Interviewer: Which surface does the binder cover? We have a non-specific lipid-transfer protein from Petrosaviidae and a nanobody, each numbered sequentially along its chain.

Target: MSCGDAVDALIPCGSYLVGEGAEDPSAQCCASARGLNKMATTLATRRQLCECLKETGPSFGVVPKRAKHLPPFCKLKLDIPVSPNVNCTAIM

Starting nanobody: QVQLQESGGGLVQAGGSLRLSCAASGRGFSSKFFGWYRQAPGKERELVATITNKGNIFYADSVRGRFTIARDNAKNTVYLQMNSLNPEDTAVYYCNAIEFLERTRRIIDYWGQGTQVTVSS

The two are predicted to dock like this:
């Protein structure tokens, strides 16, 4: 499973994450993003996904407040990093 | 290394169309994500559209329904078809590529030099 696959799973959430449209993620966004739960089954995989996502979020213009809201809203098993400076080795 | 060269910009009247092209050199075209960004004077660069290596596409709301991104892996080229242009689309348009370094879990962003699109009323 690759970093590209992880980012691809979040593409349906793009409008939400960049601050457009509705105040909450769509059902389609959540359904696709829940694929990340299969990738995030261990501490090691959660840290790897953190590294992938912190590298790509700024390029896409992700809004930090929305990145914080999406995982609990969609019932994801991981946090989405909100800056490139996040220490992924510190997450649990 | 990847180099990106945009073309197809120019001056067009409102309601018109333009097609931008981005020629990519180097290895691994089919494995990369590509996107178009734009920057108007006095504004921050904003994402317009992105297309993944699997063909999934994101469009910004401001261009949805009017712009189409496509990739041609045989020609190593990415396109942005822009229809129903209005003056607020005036900007420098940049091609972007993302390479995923799977061993290190890092990315590399590549950027073109940009092509000017000017839409007159």
């Amino acid at each position: 499973m690759s970093c590209g696959d992880a980012v691809d799973a979040l593409i349906p959430c793009g409008s939400y994450l960049v601050g457009e449209g509705a105040e909450d993620p769509s059902a389609q966004c959540c359904a696709s993003a829940r694929g990340l739960n299969k990738m995030a089954t261990t501490l090691a995989t959660r840290r790897q996904l953190c590294e992938c996502l912190k590298e790509t979020g700024p390029s896409f213009g992700v809004v930090p407040k929305r990145a914080k809201h999406l995982p609990p809203f969609c019932k994801l098993k991981l946090d989405i990093p909100v800056s490139p400076n996040v220490n992924c080795t510190a997450i649990m | 290394q990847v180099q990106l060269q945009e073309s197809g910009g120019g001056l067009v009247q409102a309601g018109g169309s333009l097609r931008l092209s981005c020629a990519a050199s180097g290895r691994g075209f089919s494995s990369k994500f590509f996107g178009w960004y734009r920057q108007a004077p006095g504004k921050e660069r904003e994402l317009v559209a992105t297309i993944t290596n699997k063909g999934n596409i994101f469009y910004a709301d401001s261009v949805r329904g009017r712009f189409t991104i496509a990739r041609d892996n045989a020609k190593n080229t990415v396109y942005l078809q822009m229809n129903s242009l209005n003056p607020e689309d005036t900007a420098v348009y940049y091609c972007n590529a993302i390479e995923f370094l799977e061993r290190t879990r890092r990315i590399i962003d590549y950027w073109g030099q940009g092509t000017q699109v000017t839409v007159s009323s």

Designer: A mostly helical face. The nanobody's CDR2 lies along the target's D5, D8, I11 and S15, while CDR3 reaches from C3 across Q48, E55 and T56 to F60. All structures and binding changes here come from computer predictions, not measurements.

Interviewer: Taking each mutation on the nanobody, what does N56Y do?

Designer: It is predicted to weaken binding sharply. N56 hydrogen-bonds to the target's D8, and the variant has no reliable pose. A bulky ring probably cannot reproduce that short polar contact.

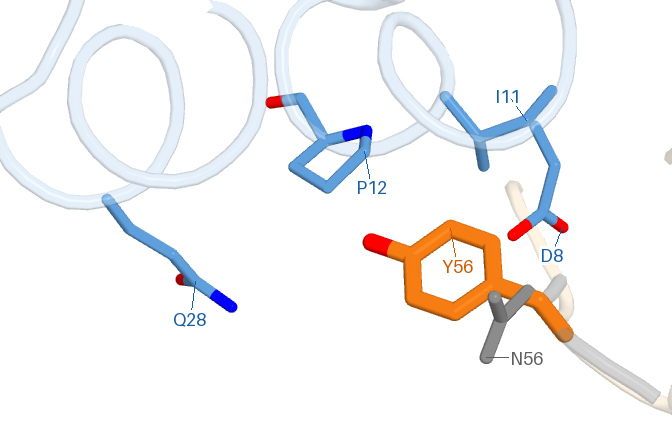
N56Y overlaid on the earlier pose near D8 and I11, with the old side chain gray, the new one orange and target residues blue. In every panel, a dashed line is a polar contact in that particular model; the text counts only contacts that most of the models share.

Interviewer: And F33Y/D109S?

Designer: The modelled interface deteriorates badly, leaving the placement uncertain. F33 rests on the target's G4, V7 and D8, while D109 only grazes its S59. An added hydroxyl might crowd the ring's site, but the two mutations cannot be separated.

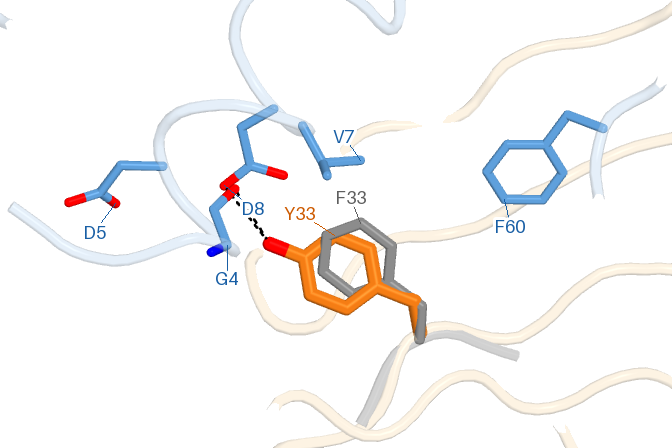
F33Y beside the target's G4, V7 and D8.

Interviewer: What about D109E?

Designer: Predicted binding is improved. Glutamate keeps the charge and adds a methylene, apparently enough reach to turn a glancing contact with the target's S59 into a hydrogen bond. The binder's R105 also gains packing against the target's E51. This variant becomes the incumbent, the design to beat.

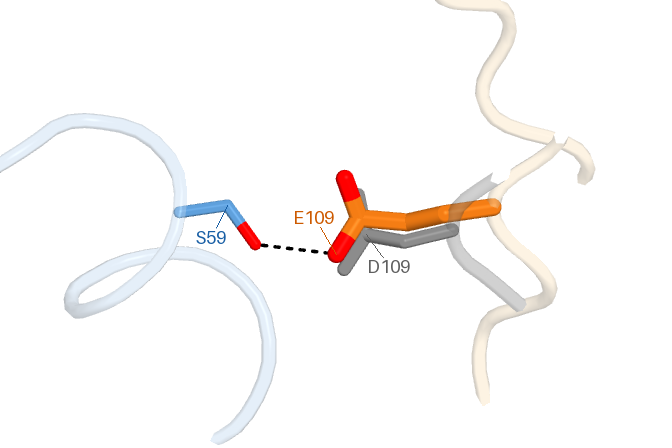
D109E beside the target's S59.

Interviewer: How does N56I/E109Y fare?

Designer: It is predicted to be very harmful, and no convincing pose emerges. Isoleucine cannot make N56's hydrogen bond to the target's D8, and tyrosine replaces the glutamate bonded to its S59. Either change could be responsible.

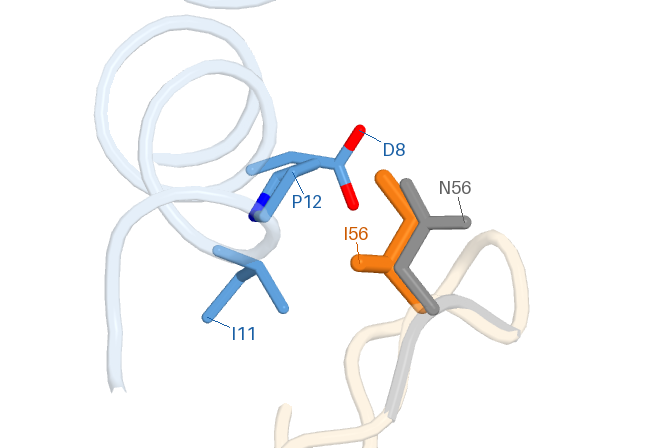
N56I overlaid on the earlier pose near the target's D8 and I11.

Interviewer: What happens with K54P?

Designer: Predicted binding is greatly reduced. K54 forms a salt bridge with the target's D5 and leans on D8. Proline removes the positive charge and constrains the backbone, and either might explain why the complex no longer settles.

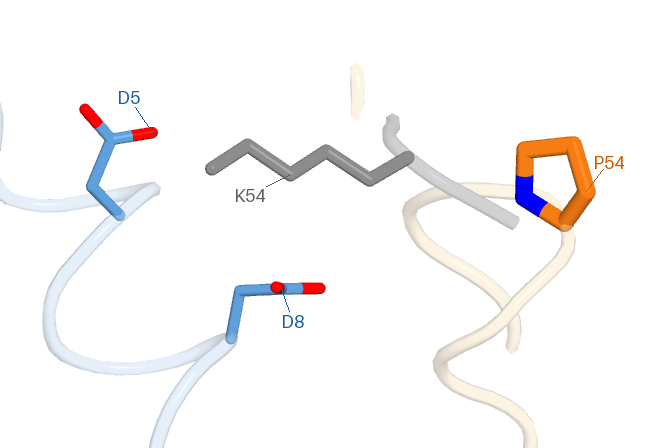
K54P overlaid on the earlier pose near the target's D5 and D8.

Interviewer: And E102G/R106I, in CDR3?

Designer: The pair is predicted to diminish binding severely, with no dependable pose. E102 touches the target's S2 and hydrogen-bonds to the backbone of C3, while R106 forms a salt bridge with its E55. Neither new side chain can make those polar links, and glycine may also loosen the loop.

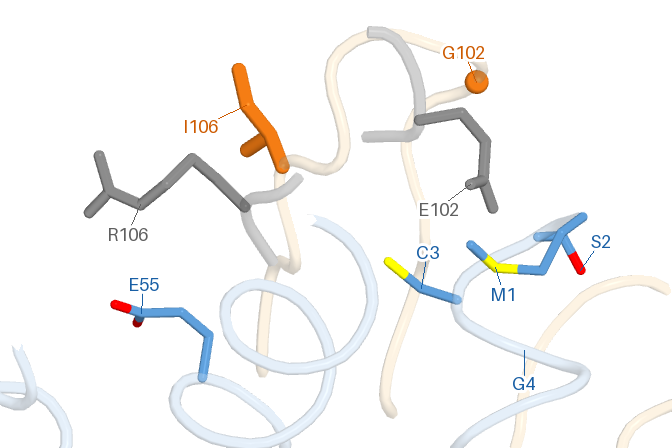
E102G/R106I with the target's S2, C3 and E55.

Interviewer: What comes of F33L/E102Q?

Designer: The modelled interface deteriorates greatly and its arrangement is unclear. Leucine stays hydrophobic but lacks the flat face that F33 lays over the target's G4 and V7. Glutamine keeps E102's shape without its charge, which might affect the bond to the target's C3 backbone. I cannot apportion the loss.

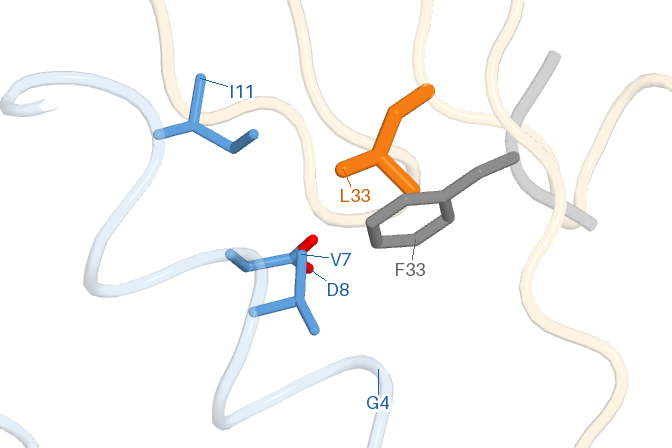
F33L beside the target's G4, V7 and D8.

Interviewer: And F33N by itself?

Designer: It is predicted to weaken binding drastically, again without a trustworthy pose. This time position 33 alone is responsible. The target's G4 has no side chain, leaving a shallow spot beside V7 that a broad ring presumably covers better than a small amide.

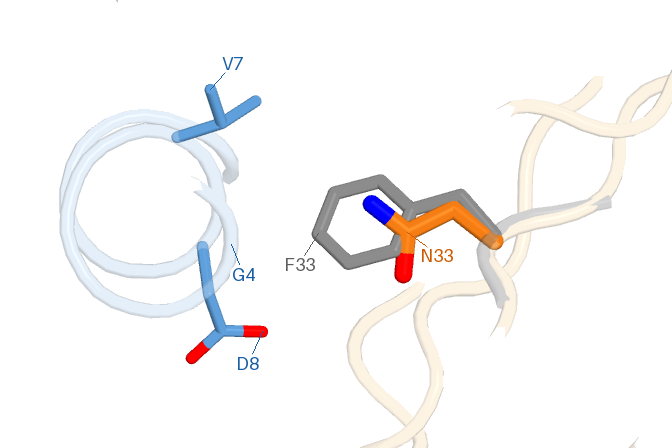
F33N overlaid on the earlier pose near the target's G4, V7 and D8.

Interviewer: What does T52H do?

Designer: Predicted binding falls steeply. T52 hydrogen-bonds to the target's D8 and packs against I11, as suits a residue with both a hydroxyl and a methyl. Histidine gives no clear pose, perhaps because its ring cannot fit the same geometry.

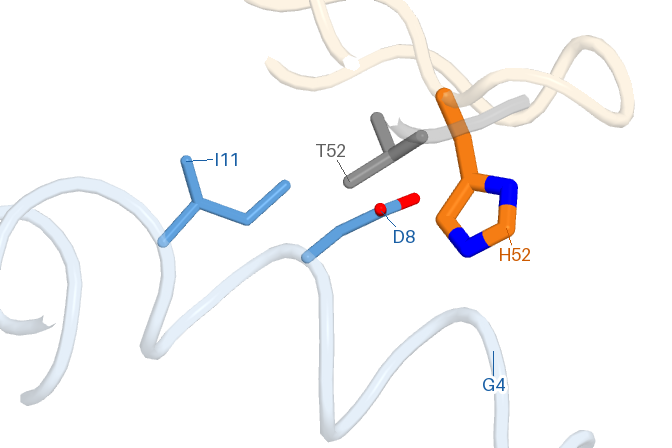
T52H beside the target's D8 and I11.

Interviewer: How about F33V/R105N?

Designer: That is predicted to be highly harmful, and the placement becomes doubtful. Both side chains shrink: the ring over the target's G4 and V7, and the long arginine lying against its C3, Q48 and E51. Lost packing at either site is plausible.

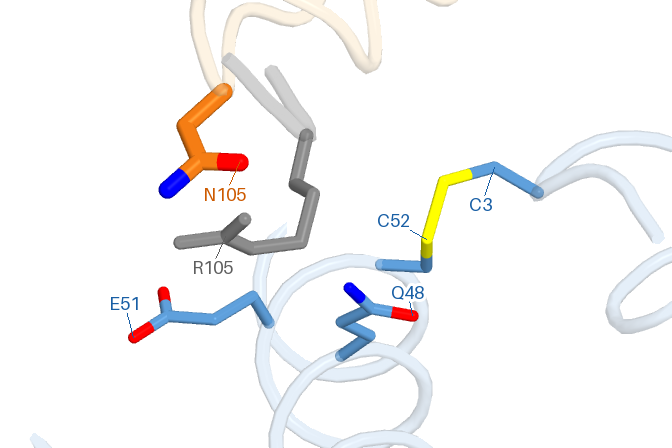
R105N overlaid on the earlier pose near the target's C3, Q48 and E51.

Interviewer: And T52L?

Designer: It is predicted to diminish binding heavily, with no settled complex. Leucine might suit the target's I11, but it is larger than threonine and offers D8 no hydrogen bond.

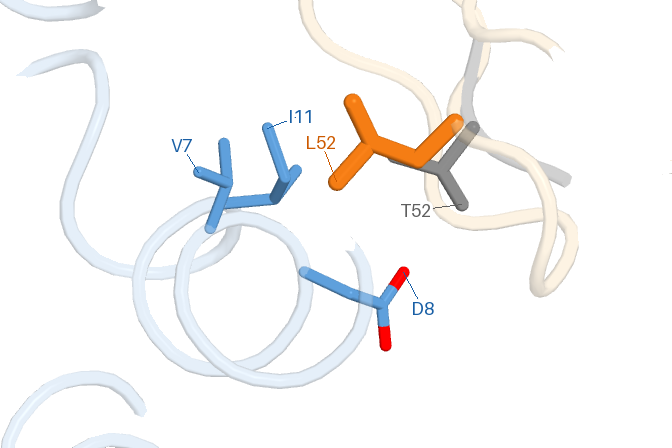
T52L beside the target's V7, D8 and I11.

Interviewer: What about I98M/R105F?

Designer: The pair is predicted to strengthen binding and becomes the incumbent, retaining E109. M98 packs against the target's F60, as isoleucine does. F105 keeps the target's C3 and Q48, gives up E51, and adds M1, S2, L49 and C52. Meanwhile, the binder's N56 loses touch with I11, and its F100 with V7. The ring's wider, largely nonpolar contact is a plausible cause, though methionine may contribute.

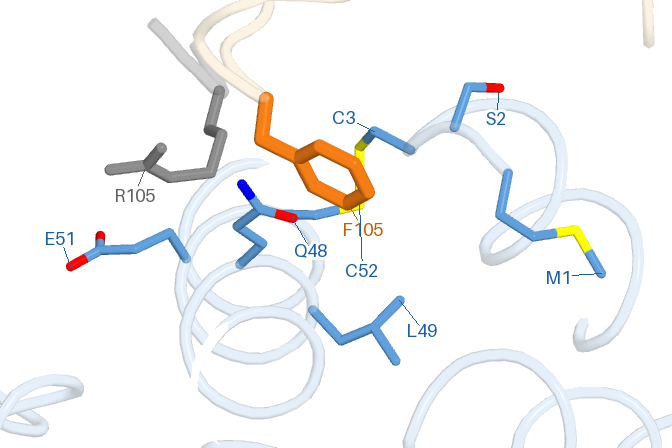
R105F among the target's M1, C3, Q48, L49 and C52.

Interviewer: How does I107V/E109H compare?

Designer: Predicted binding is much reduced. V107 still packs against the target's E55 and T56, but I107's backbone hydrogen bond to E55 is gone. H109 merely brushes E55 and S59, losing glutamate's bond to the serine. Those losses seem to outweigh new packing by the binder's F58 on S15 and F100 on V7.

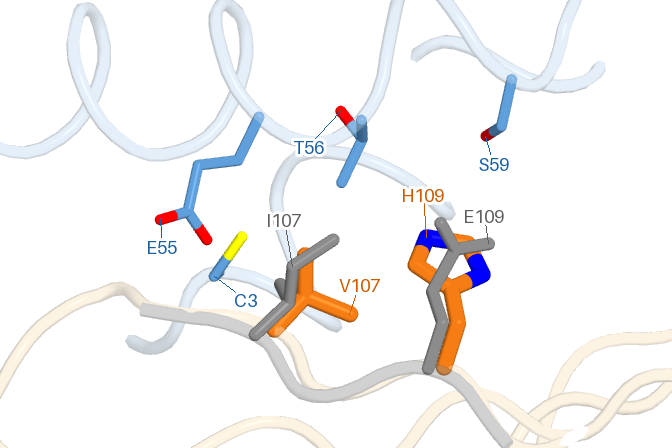
I107V/E109H beside the target's E55, T56 and S59.

Interviewer: What happens with T52A?

Designer: The modelled interface deteriorates severely, and no pose is credible. Since a smaller residue fares poorly just as the larger ones do, crowding cannot be the whole story. Threonine's well-placed hydroxyl at the target's D8, together with its fit against I11, probably matters.

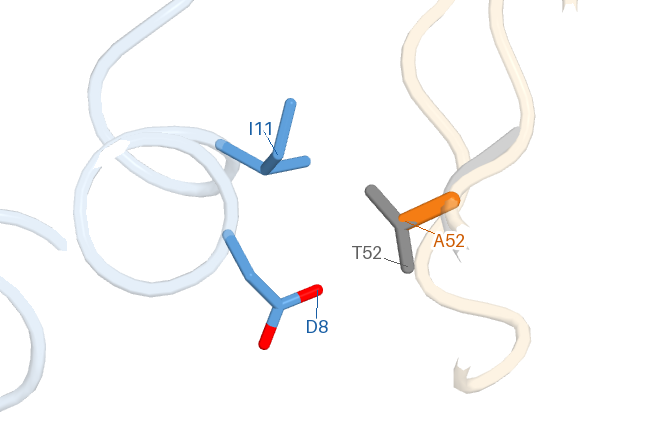
T52A overlaid on the earlier pose near the target's D8 and I11.

Interviewer: And E102Y?

Designer: It is predicted to weaken binding substantially. In the incumbent, E102 only skims the target's S2. Tyrosine instead meets its F60 in a shifted pose, and the binder's F33 loses contact with V7. The new aromatic contact apparently does not repay that rearrangement.

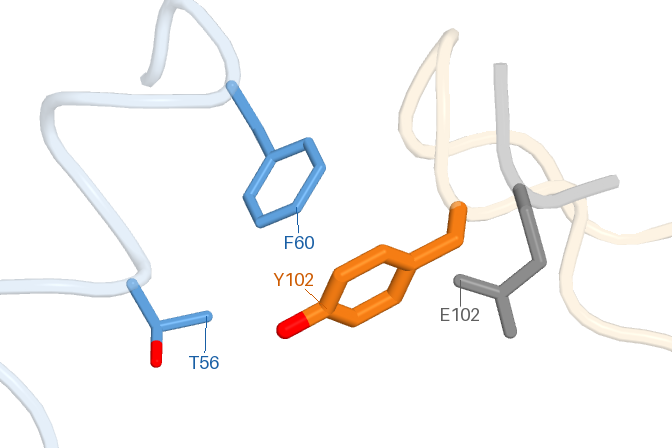
E102Y near the target's T56 and F60, with the old binder overlaid on the new pose.

Interviewer: What does F58L do?

Designer: It is predicted to boost binding and becomes the incumbent. F58 touches the target's G14 and V18, whereas leucine sits against I11, G14 and S15, and the binder's N56 regains I11. The smaller, branched side chain may nestle closer to this surface, although the binder's R64 loses its hydrogen bond to S15, and F105 its contact with M1.

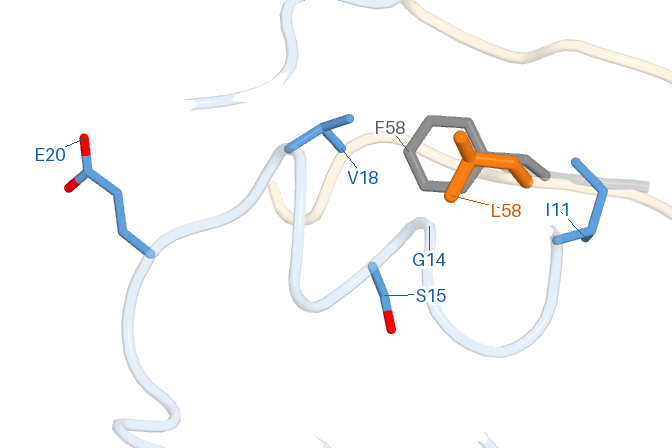
F58L beside the target's I11, G14, S15 and V18.

Interviewer: Which design is best overall?

Designer: The one carrying F58L/I98M/R105F/D109E. Its predicted binding is greatly improved over the start, with a confidently modelled interface.

Final nanobody: QVQLQESGGGLVQAGGSLRLSCAASGRGFSSKFFGWYRQAPGKERELVATITNKGNILYADSVRGRFTIARDNAKNTVYLQMNSLNPEDTAVYYCNAMEFLERTFRIIEYWGQGTQVTVSS

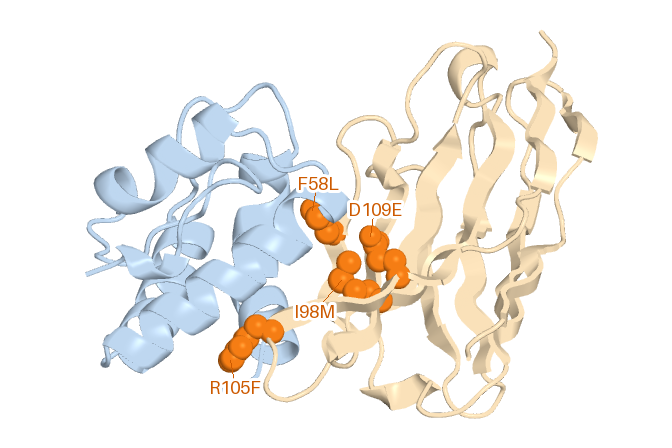
The final complex, target pale blue and binder pale orange, with side chains that differ from the start as orange spheres.

Interviewer: So what does this target want from a binder?

Designer: Around the target's D5 and D8, the predictions favor precise polar partners: the binder's K54 for a salt bridge, and T52 and N56 for hydrogen bonds. They favor phenylalanine at binder position 33 over G4 and V7, and leucine at 58 against I11 and G14.

In CDR3, they favor glutamate at 109, long enough to reach the target's S59, and the pairing of M98 on F60 with F105 by Q48, though that ring's wider contacts do not persist in the final model. R106 and I107 cover the target's E55 and T56, but neither is tested alone.

The predictions argue against trading the polar contacts at D5 and D8 for bulk or nonpolar surface, replacing F33 with a small polar residue, or placing tyrosine at binder position 102, where the pose shifts.